# Nanobody design against a DUF3168 domain-containing protein

The target was a DUF3168 domain-containing protein from Burkholderiaceae.

Target sequence: MASAEQLTRDVLLPLFPRRVFADQVDGNVPPPYAVFQAVGGVDETTFDGLSDVQNSRMQVTVWTASRLEAAELMQGVLKVMTAGPVRAKPLGAPVSVRDIETGFRGSRVDFSIWFRPA

Starting nanobody, numbered sequentially along the chain: QVQLVESGGGLVQAGGSLRLSCAASRSTSSILLMGWYRQAPGKQRELVADINLFGFAYYADSVKGRFTIARDNAKNTAYLQMNSLKPEDTAVYYCNAYRLNGTITLLWGQGTQVTVSS

In silico complex, binder last:
């Protein structure tokens, strides 16, 4: 059984080998890279006793040097996140973001992931 | 069924060059990541270089500055240009690829021998 975080990391790694990070990036990592963070989900207690399936709202941000690259990489993210084994549902269109300190350009989508906890 | 076909290995003197090729036959699906690993006798298989769908490349420290990886997405083919070869580069070189076709699968080639003589 794999957590939503592990499922997310596993499908992002082929796009961002060795450059998939939970929550934040430590140190200076050259772009492109991906950051994921669980930012919510359906209350787990509503599924106890009836189902062992849980929900996570997973935010994925790709960081790059240019807006065009960010858009391209996010299209790849959408493909891998919606495929098996994750089968996530994107929650809205990608949002442009910017890291003021680095000047990097980002693209961000939240995903709804249903999974069976370990 | 998609197969990976390596070519370009052989015997070369130290300081020489070789170019390896890896083609993913009959694939109309996205190849997310293509890479090269090597295994010397008595050693574990190690990553040499990989390159994602968008051309972003990564290199092991032992080969940086000497090896260059590239891919041709129209041909689903990756190339490894190996310059300034050393006897320690002697190994069987394996191509791998992550293919997206409904789900993500990892494919391995059969390997090609590279021998660098003193």
């Amino acid at each position: 059984m794999a957590s939503a975080e592990q499922l997310t990391r596993d499908v992002l790694l082929p796009l961002f080998p060795r450059r998939v990070f939970a929550d934040q990036v430590d140190g200076n990592v050259p772009p492109p890279y991906a950051v994921f963070q669980a930012v919510g989900g359906v209350d787990e207690t509503t599924f106890d006793g009836l189902s062992d399936v849980q929900n996570s709202r997973m935010q994925v941000t790709v960081w790059t040097a240019s807006r065009l690259e960010a858009a391209e990489l996010m299209q790849g993210v959408l493909k891998v996140m919606t495929a098996g084994p994750v089968r996530a549902k994107p929650l809205g269109a990608p949002v442009s973001v910017r890291d003021i300190e680095t000047g990097f350009r980002g693209s961000r989508v939240d995903f709804s992931i249903w999974f069976r906890p370990a | 069924q998609v197969q990976l076909v390596e070519s370009g290995g052989g015997l070369v003197q130290a300081g020489g060059s070789l170019r390896l090729s890896c083609a993913a036959s009959r694939s109309t699906s996205s190849i997310l990541l293509m890479g090269w690993y090597r295994q010397a006798p008595g050693k574990q298989r190690e990553l040499v270089a990989d390159i994602n769908l968008f051309g972003f490349a990564y290199y092991a420290d032992s080969v940086k500055g000497r090896f260059t990886i590239a891919r041709d997405n129209a041909k689903n083919t990756a190339y490894l240009q190996m310059n300034s070869l050393k006897p320690e580069d002697t190994a069987v070189y394996y191509c791998n690829a992550y293919r997206l076709n409904g789900t993500i699968t990892l494919l391995w080639g059969q390997g090609t021998q590279v021998t660098v003589s003193s």

All structures and effects on binding described here came from computational prediction, not laboratory measurement.

## Step 1: D50I+L100Y

Variant D50I+L100Y was predicted to bind far more loosely than the running best, at this point the starting design. Binder D50 in CDR2 had rested against target P17 and formed a salt bridge with target R18, while binder L100 in CDR3 had lain against target K79. Isoleucine removed the charge and tyrosine added a bulky ring. The variant could not be placed reliably on the target, and either change could have been responsible.

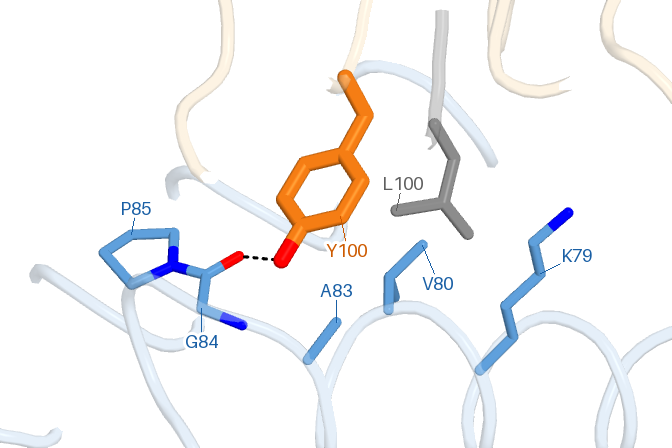
L100Y near target K79, V80, A83, G84 and P85, with the old side chain in gray, the new one in orange and target residues in blue. Only one of the repeated predictions is pictured each time, with dashes for its possible hydrogen bonds; some don't hold up in repeat predictions, and the text doesn't count them.

## Step 2: S30P+L32A

Engineered into the running best, S30P+L32A greatly loosened predicted binding. In CDR1, binder S30 had only grazed target K79, whereas L32 had made nonpolar contact with target P14 and V80. No dependable binding mode emerged. Alanine may have been too short to cover that patch, or proline may have distorted the loop.

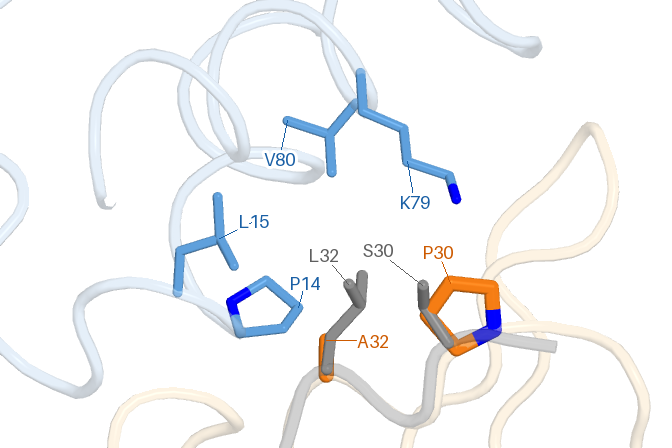
L32A and S30P with target P14, L15, K79 and V80.

## Step 3: F56R+L106K

When introduced into this binder, F56R+L106K had little effect on predicted binding and was not kept. Binder F56 had contacted target P32, E69 and L73. Arginine stayed against P32, lost L73 and formed a salt bridge with E69, so charge pairing may have offset the lost nonpolar contact. Binder position 106 made no consistent contact before or after.

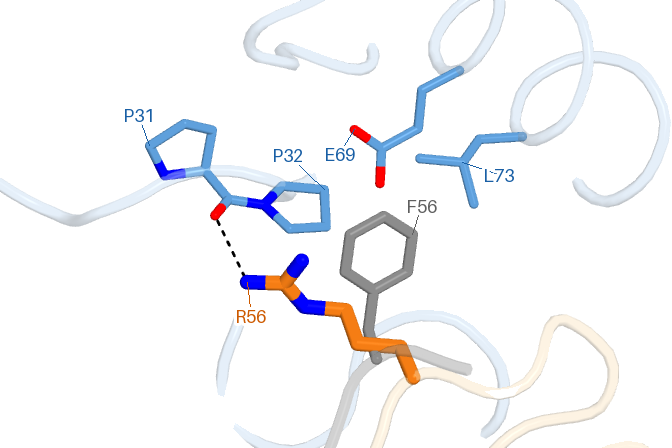
F56R with target P31, P32, E69 and L73.

## Step 4: F54L+Y58H

The change modeled here was F54L+Y58H, which appeared to leave binding about the same and was not adopted. At binder position 54, leucine kept target E72 and L73 but no longer reached G76. Binder Y58 had spanned target P17, R18 and R19, of which histidine retained only R18. Binder F56 also lost target L73, and the unchanged outcome suggested that these lost contacts mattered little.

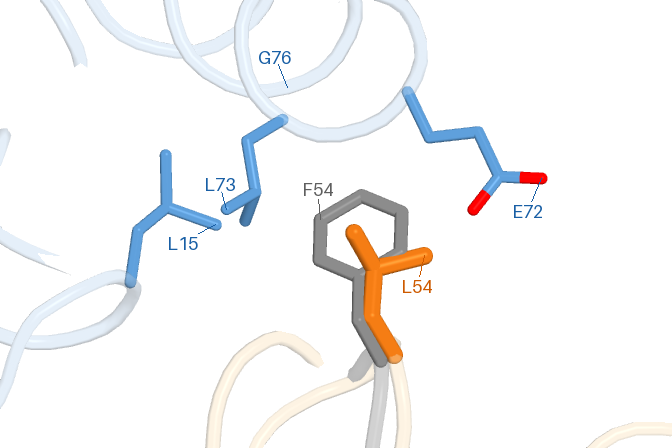
F54L with target L15, E72, L73 and G76.

## Step 5: N52L+Y58F

For N52L+Y58F, the prediction was a far looser binder than the running best. Binder N52 had hydrogen-bonded to the backbone of target L15, which a leucine side chain cannot do. Binder Y58, beside target P17, R18 and R19, lost its hydroxyl. With no trustworthy complex, lost polarity could not be distinguished from a poor fit of leucine.

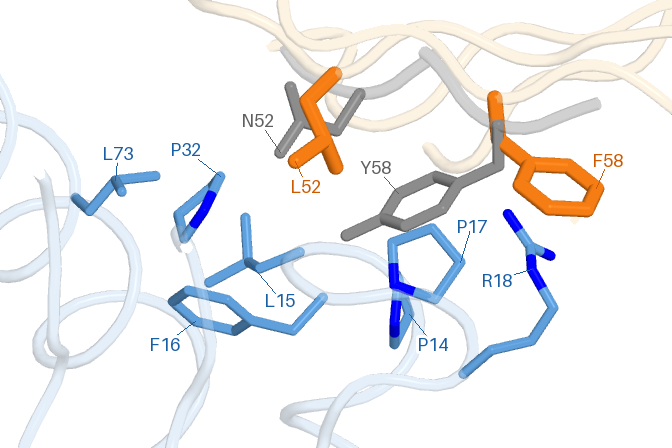
N52L and Y58F with target P14 through R18, P32 and L73.

## Step 6: S30G+L33V

Built into the running best, S30G+L33V sharply weakened computed binding and left the binder's placement uncertain. Binder L33 had sat against target P14 and P17, and the shorter valine may not have reached both rings. Glycine at binder position 30, formerly just touching target K79, could also have made CDR1 more flexible.

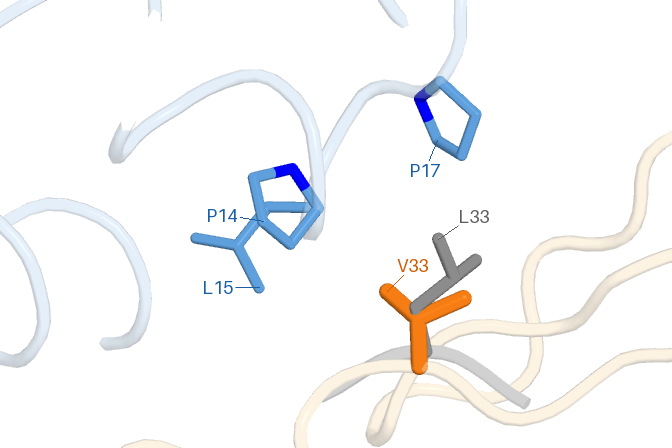
L33V with target P14, L15 and P17.

## Step 7: L100F+I104L

Introducing L100F+I104L impaired predicted binding. Binder L100 had leaned on target K79, and I104 on target V11 and V80, but the new contacts could not be established. Both positions remained hydrophobic, which pointed to side-chain size or shape as the likely difficulty.

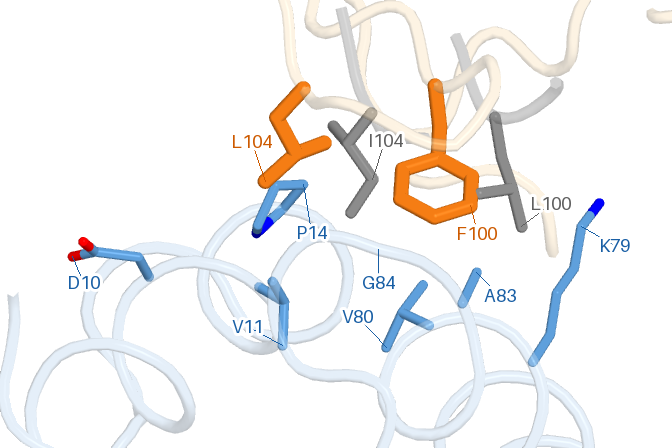
I104L and L100F with target D10, V11, P14, K79, V80, A83 and G84.

## Step 8: S30T+L33I

This step modeled S30T+L33I, which appeared to impair binding severely. Binder L33 had covered target P14 and P17, with S30 at the edge near target K79, and the variant found no convincing position. Both new side chains branch next to the backbone, which may have altered CDR1 or its fit against the prolines.

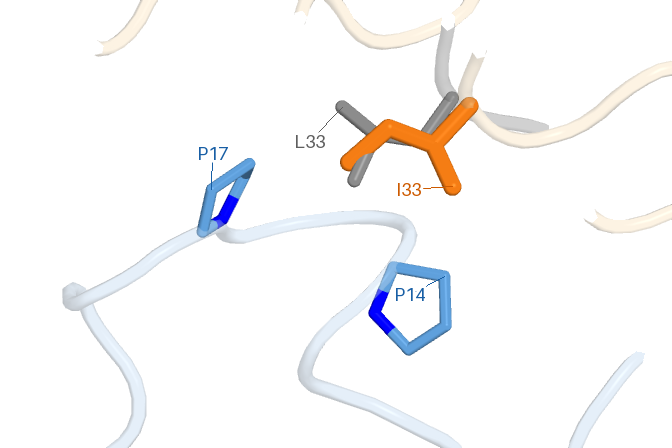
L33I with target P14 and P17.

## Step 9: L32Q+F54G

Variant L32Q+F54G was expected to bind much more loosely than the running best. Glutamine put a polar amide where binder L32 had met target P14 and V80, and glycine removed the binder ring that had covered target E72, L73 and G76. No reliable complex was obtained, plausibly because two nonpolar contacts were disturbed at once.

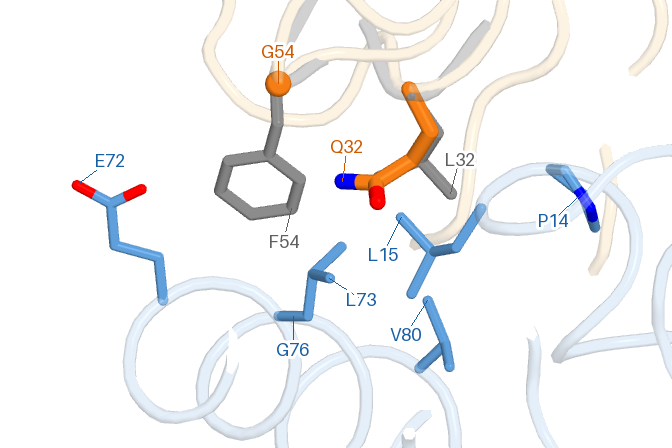
F54G and L32Q, with the variant laid onto the earlier design's pose, beside target P14, L15, E72, L73, G76 and V80.

## Step 10: L53I+F56L

Engineered into the running best, L53I+F56L tightened predicted binding, and both substitutions were carried forward. Binder L53 had made no persistent contact, while I53 brushed target L15. Binder L56 kept target P32 but gave up the phenylalanine's contacts with target E69 and L73. These contacts did not explain the gain, and neither substitution could be credited alone.

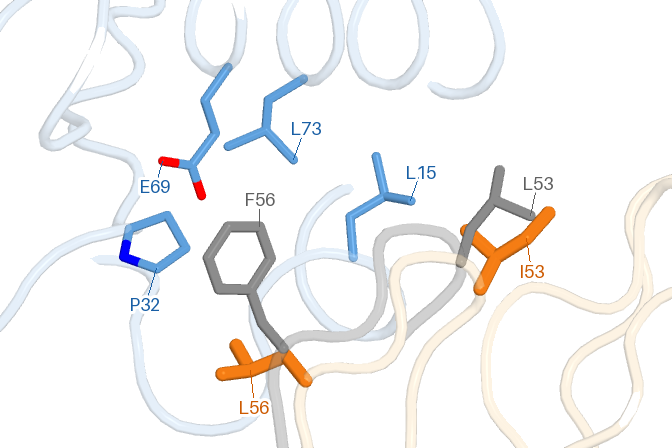
F56L and L53I with target L15, P32, E69 and L73.

## Step 11: L32I+Y58I

When introduced into the new running best, L32I+Y58I strongly impaired predicted binding. Binder L32 had contacted target P14, and Y58 target R18, but the variant could not be positioned with confidence. The altered branching at position 32 may have fitted poorly, or the target arginine may have lost a useful flat ring to lie against.

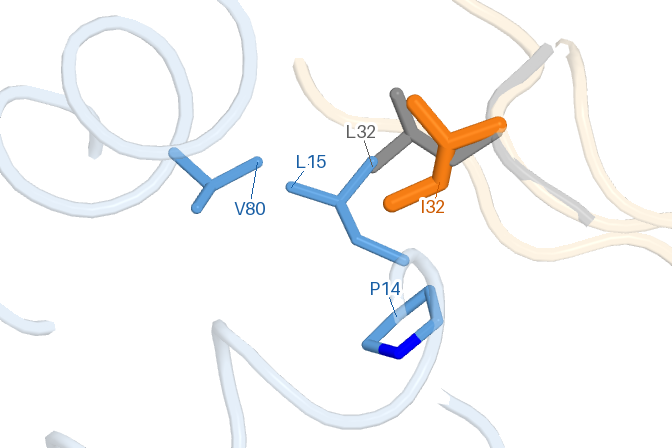
L32I, with the variant laid onto the earlier design's pose, beside target P14, L15 and V80.

## Step 12: D50N+I104T

What was modeled here was D50N+I104T, and it appeared to weaken binding greatly. Binder N50 lost the salt bridge to target R18 and only skimmed target P17. Binder I104 had contacted target V11 and V80 and shared a backbone hydrogen bond with target G84, whereas threonine merely grazed G84. Binder N52 gained contact with target P17, apparently too little to offset weakening both sites.

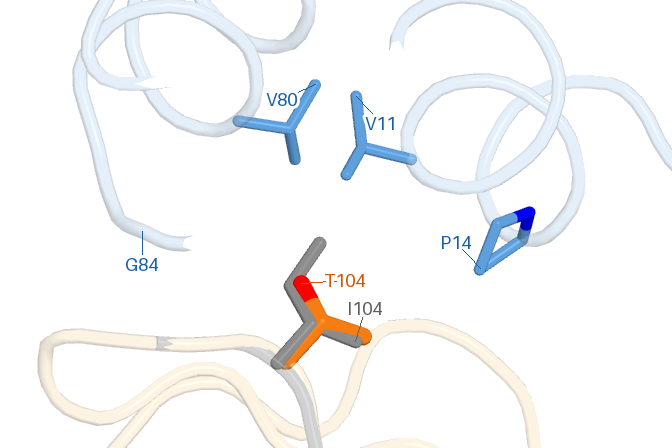
I104T with target V11, P14, V80 and G84.

## Step 13: T103R+L106E

With T103R+L106E, the binder was predicted to be far looser than the running best. Binder T103 had nestled against target G84 and hydrogen-bonded to its backbone, while arginine made only glancing contact with target G84 and P85. Binder position 106 still had no stable partner. Losing threonine's short-range hydrogen bond was the likelier cause, although the added glutamate could have contributed.

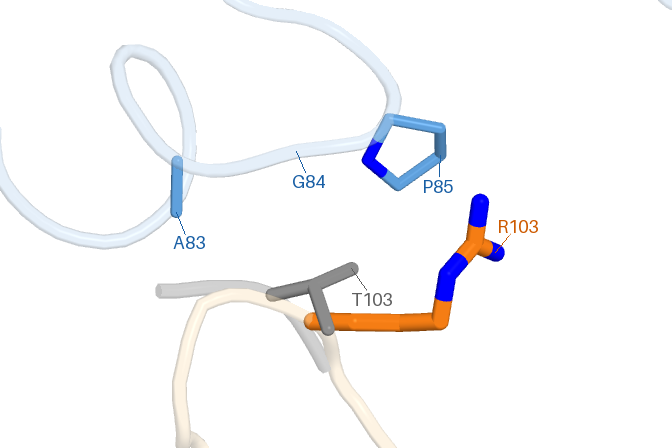
T103R with target A83, G84 and P85.

## Step 14: L100Y+G102S

Placed in the running best, L100Y+G102S greatly loosened modeled binding and gave no credible arrangement of the complex. Binder L100 had contacted target K79, and the backbone of binder G102 had hydrogen-bonded to that of target G84. Serine may have disfavored a turn accessible to glycine. Every variant with an aromatic residue at position 100 had also fared worse, though always with a second substitution.

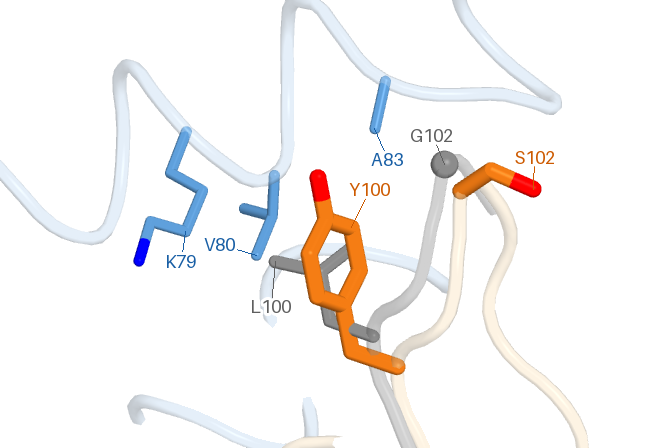
L100Y and G102S with target K79, V80 and A83.

## Step 15: D50F+I53L

Once introduced, D50F+I53L left predicted binding essentially unchanged and was not retained. Binder F50 replaced the salt bridge to target R18 with packing against target P17 and R18. Binder position 53 touched target L15 lightly with either side chain. The salt bridge therefore seemed replaceable, perhaps because an aromatic face can stack against both proline and arginine.

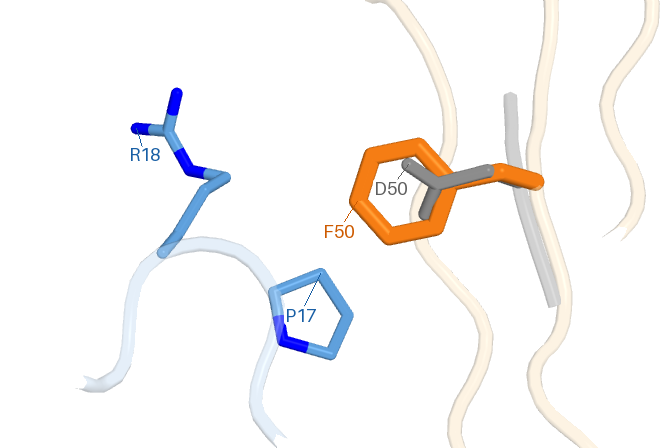
D50F with target P17 and R18.

## Step 16: N52P+F54M

The pair modeled here, N52P+F54M, appeared to enhance binding and became part of the running best. Binder P52 gave up the hydrogen bond to the target L15 backbone and settled against target P17. Binder M54 contacted target E72 and L73, as phenylalanine had. Proline may have stiffened CDR2 while adding nonpolar contact, but its contribution could not be separated from methionine's.

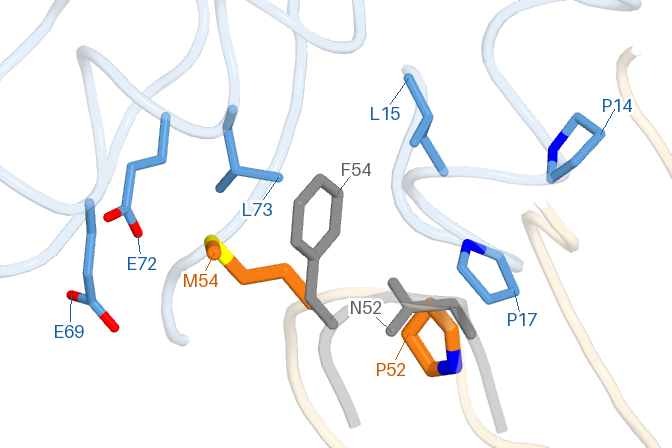
F54M and N52P with target P14, L15, P17, E69, E72 and L73.

## Step 17: M54L+I104L

Variant M54L+I104L was predicted to be on par with the running best and was not kept. Binder L54 held target L73 but lost E72. Binder L104 kept target V11, exchanged V80 for P14 and gained a backbone hydrogen bond with target G84, while binder Y98 picked up target L13. These changes seemed to balance, which also made L100F the likelier cause of the loss in step 7.

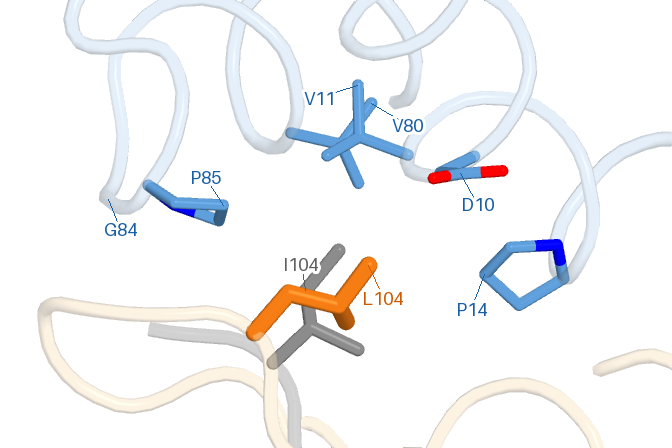
I104L with target D10, V11, P14, V80, G84 and P85.

## Overall best design

The best design came from step 16 and carried N52P+L53I+F54M+F56L, all in CDR2. It was predicted to bind far better than the start, with moderate confidence in the modeled interface.

Final sequence: QVQLVESGGGLVQAGGSLRLSCAASRSTSSILLMGWYRQAPGKQRELVADIPIMGLAYYADSVKGRFTIARDNAKNTAYLQMNSLKPEDTAVYYCNAYRLNGTITLLWGQGTQVTVSS

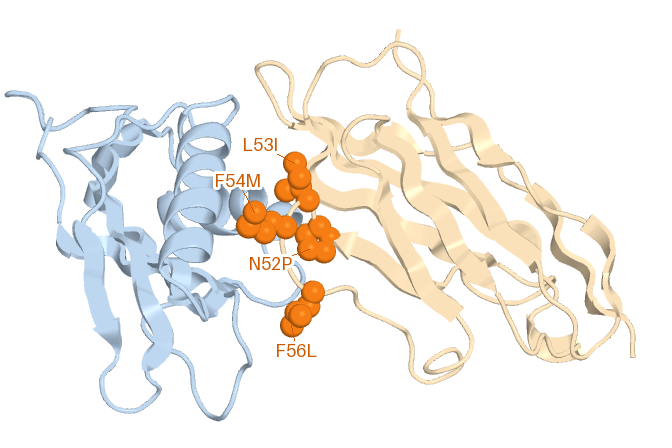
The whole final complex, with the target in pale blue, the binder in pale orange and side chains that differ from the start as orange spheres.

## What the predictions favored

The predictions favored nonpolar cover for target P14 and P17, supplied by binder L32, L33, P52 and Y98. Every variant altering L32 or L33 fared far worse, even with isoleucine, although none was changed alone.

Target R18 was served by aspartate or phenylalanine at binder position 50 and by tyrosine or histidine at 58. Against the target helix bearing E72 and L73, position 54 accepted sizeable hydrophobic side chains: methionine, phenylalanine or leucine. Positions 53 and 56 seemed more permissive, with isoleucine and leucine, respectively, in the best design.

In CDR3, the predictions favored keeping binder G102 and T103 for hydrogen bonds to the target G84 backbone, L100 against target K79, and isoleucine or leucine at 104 against target V11.

With the caveat that all substitutions came in pairs, the binder changes to avoid were reshaping the CDR1 leucines, replacing G102 or T103, and placing an aromatic residue at 100, threonine at 104, glycine at 54, leucine at 52, isoleucine or asparagine at 50, or isoleucine or phenylalanine at 58.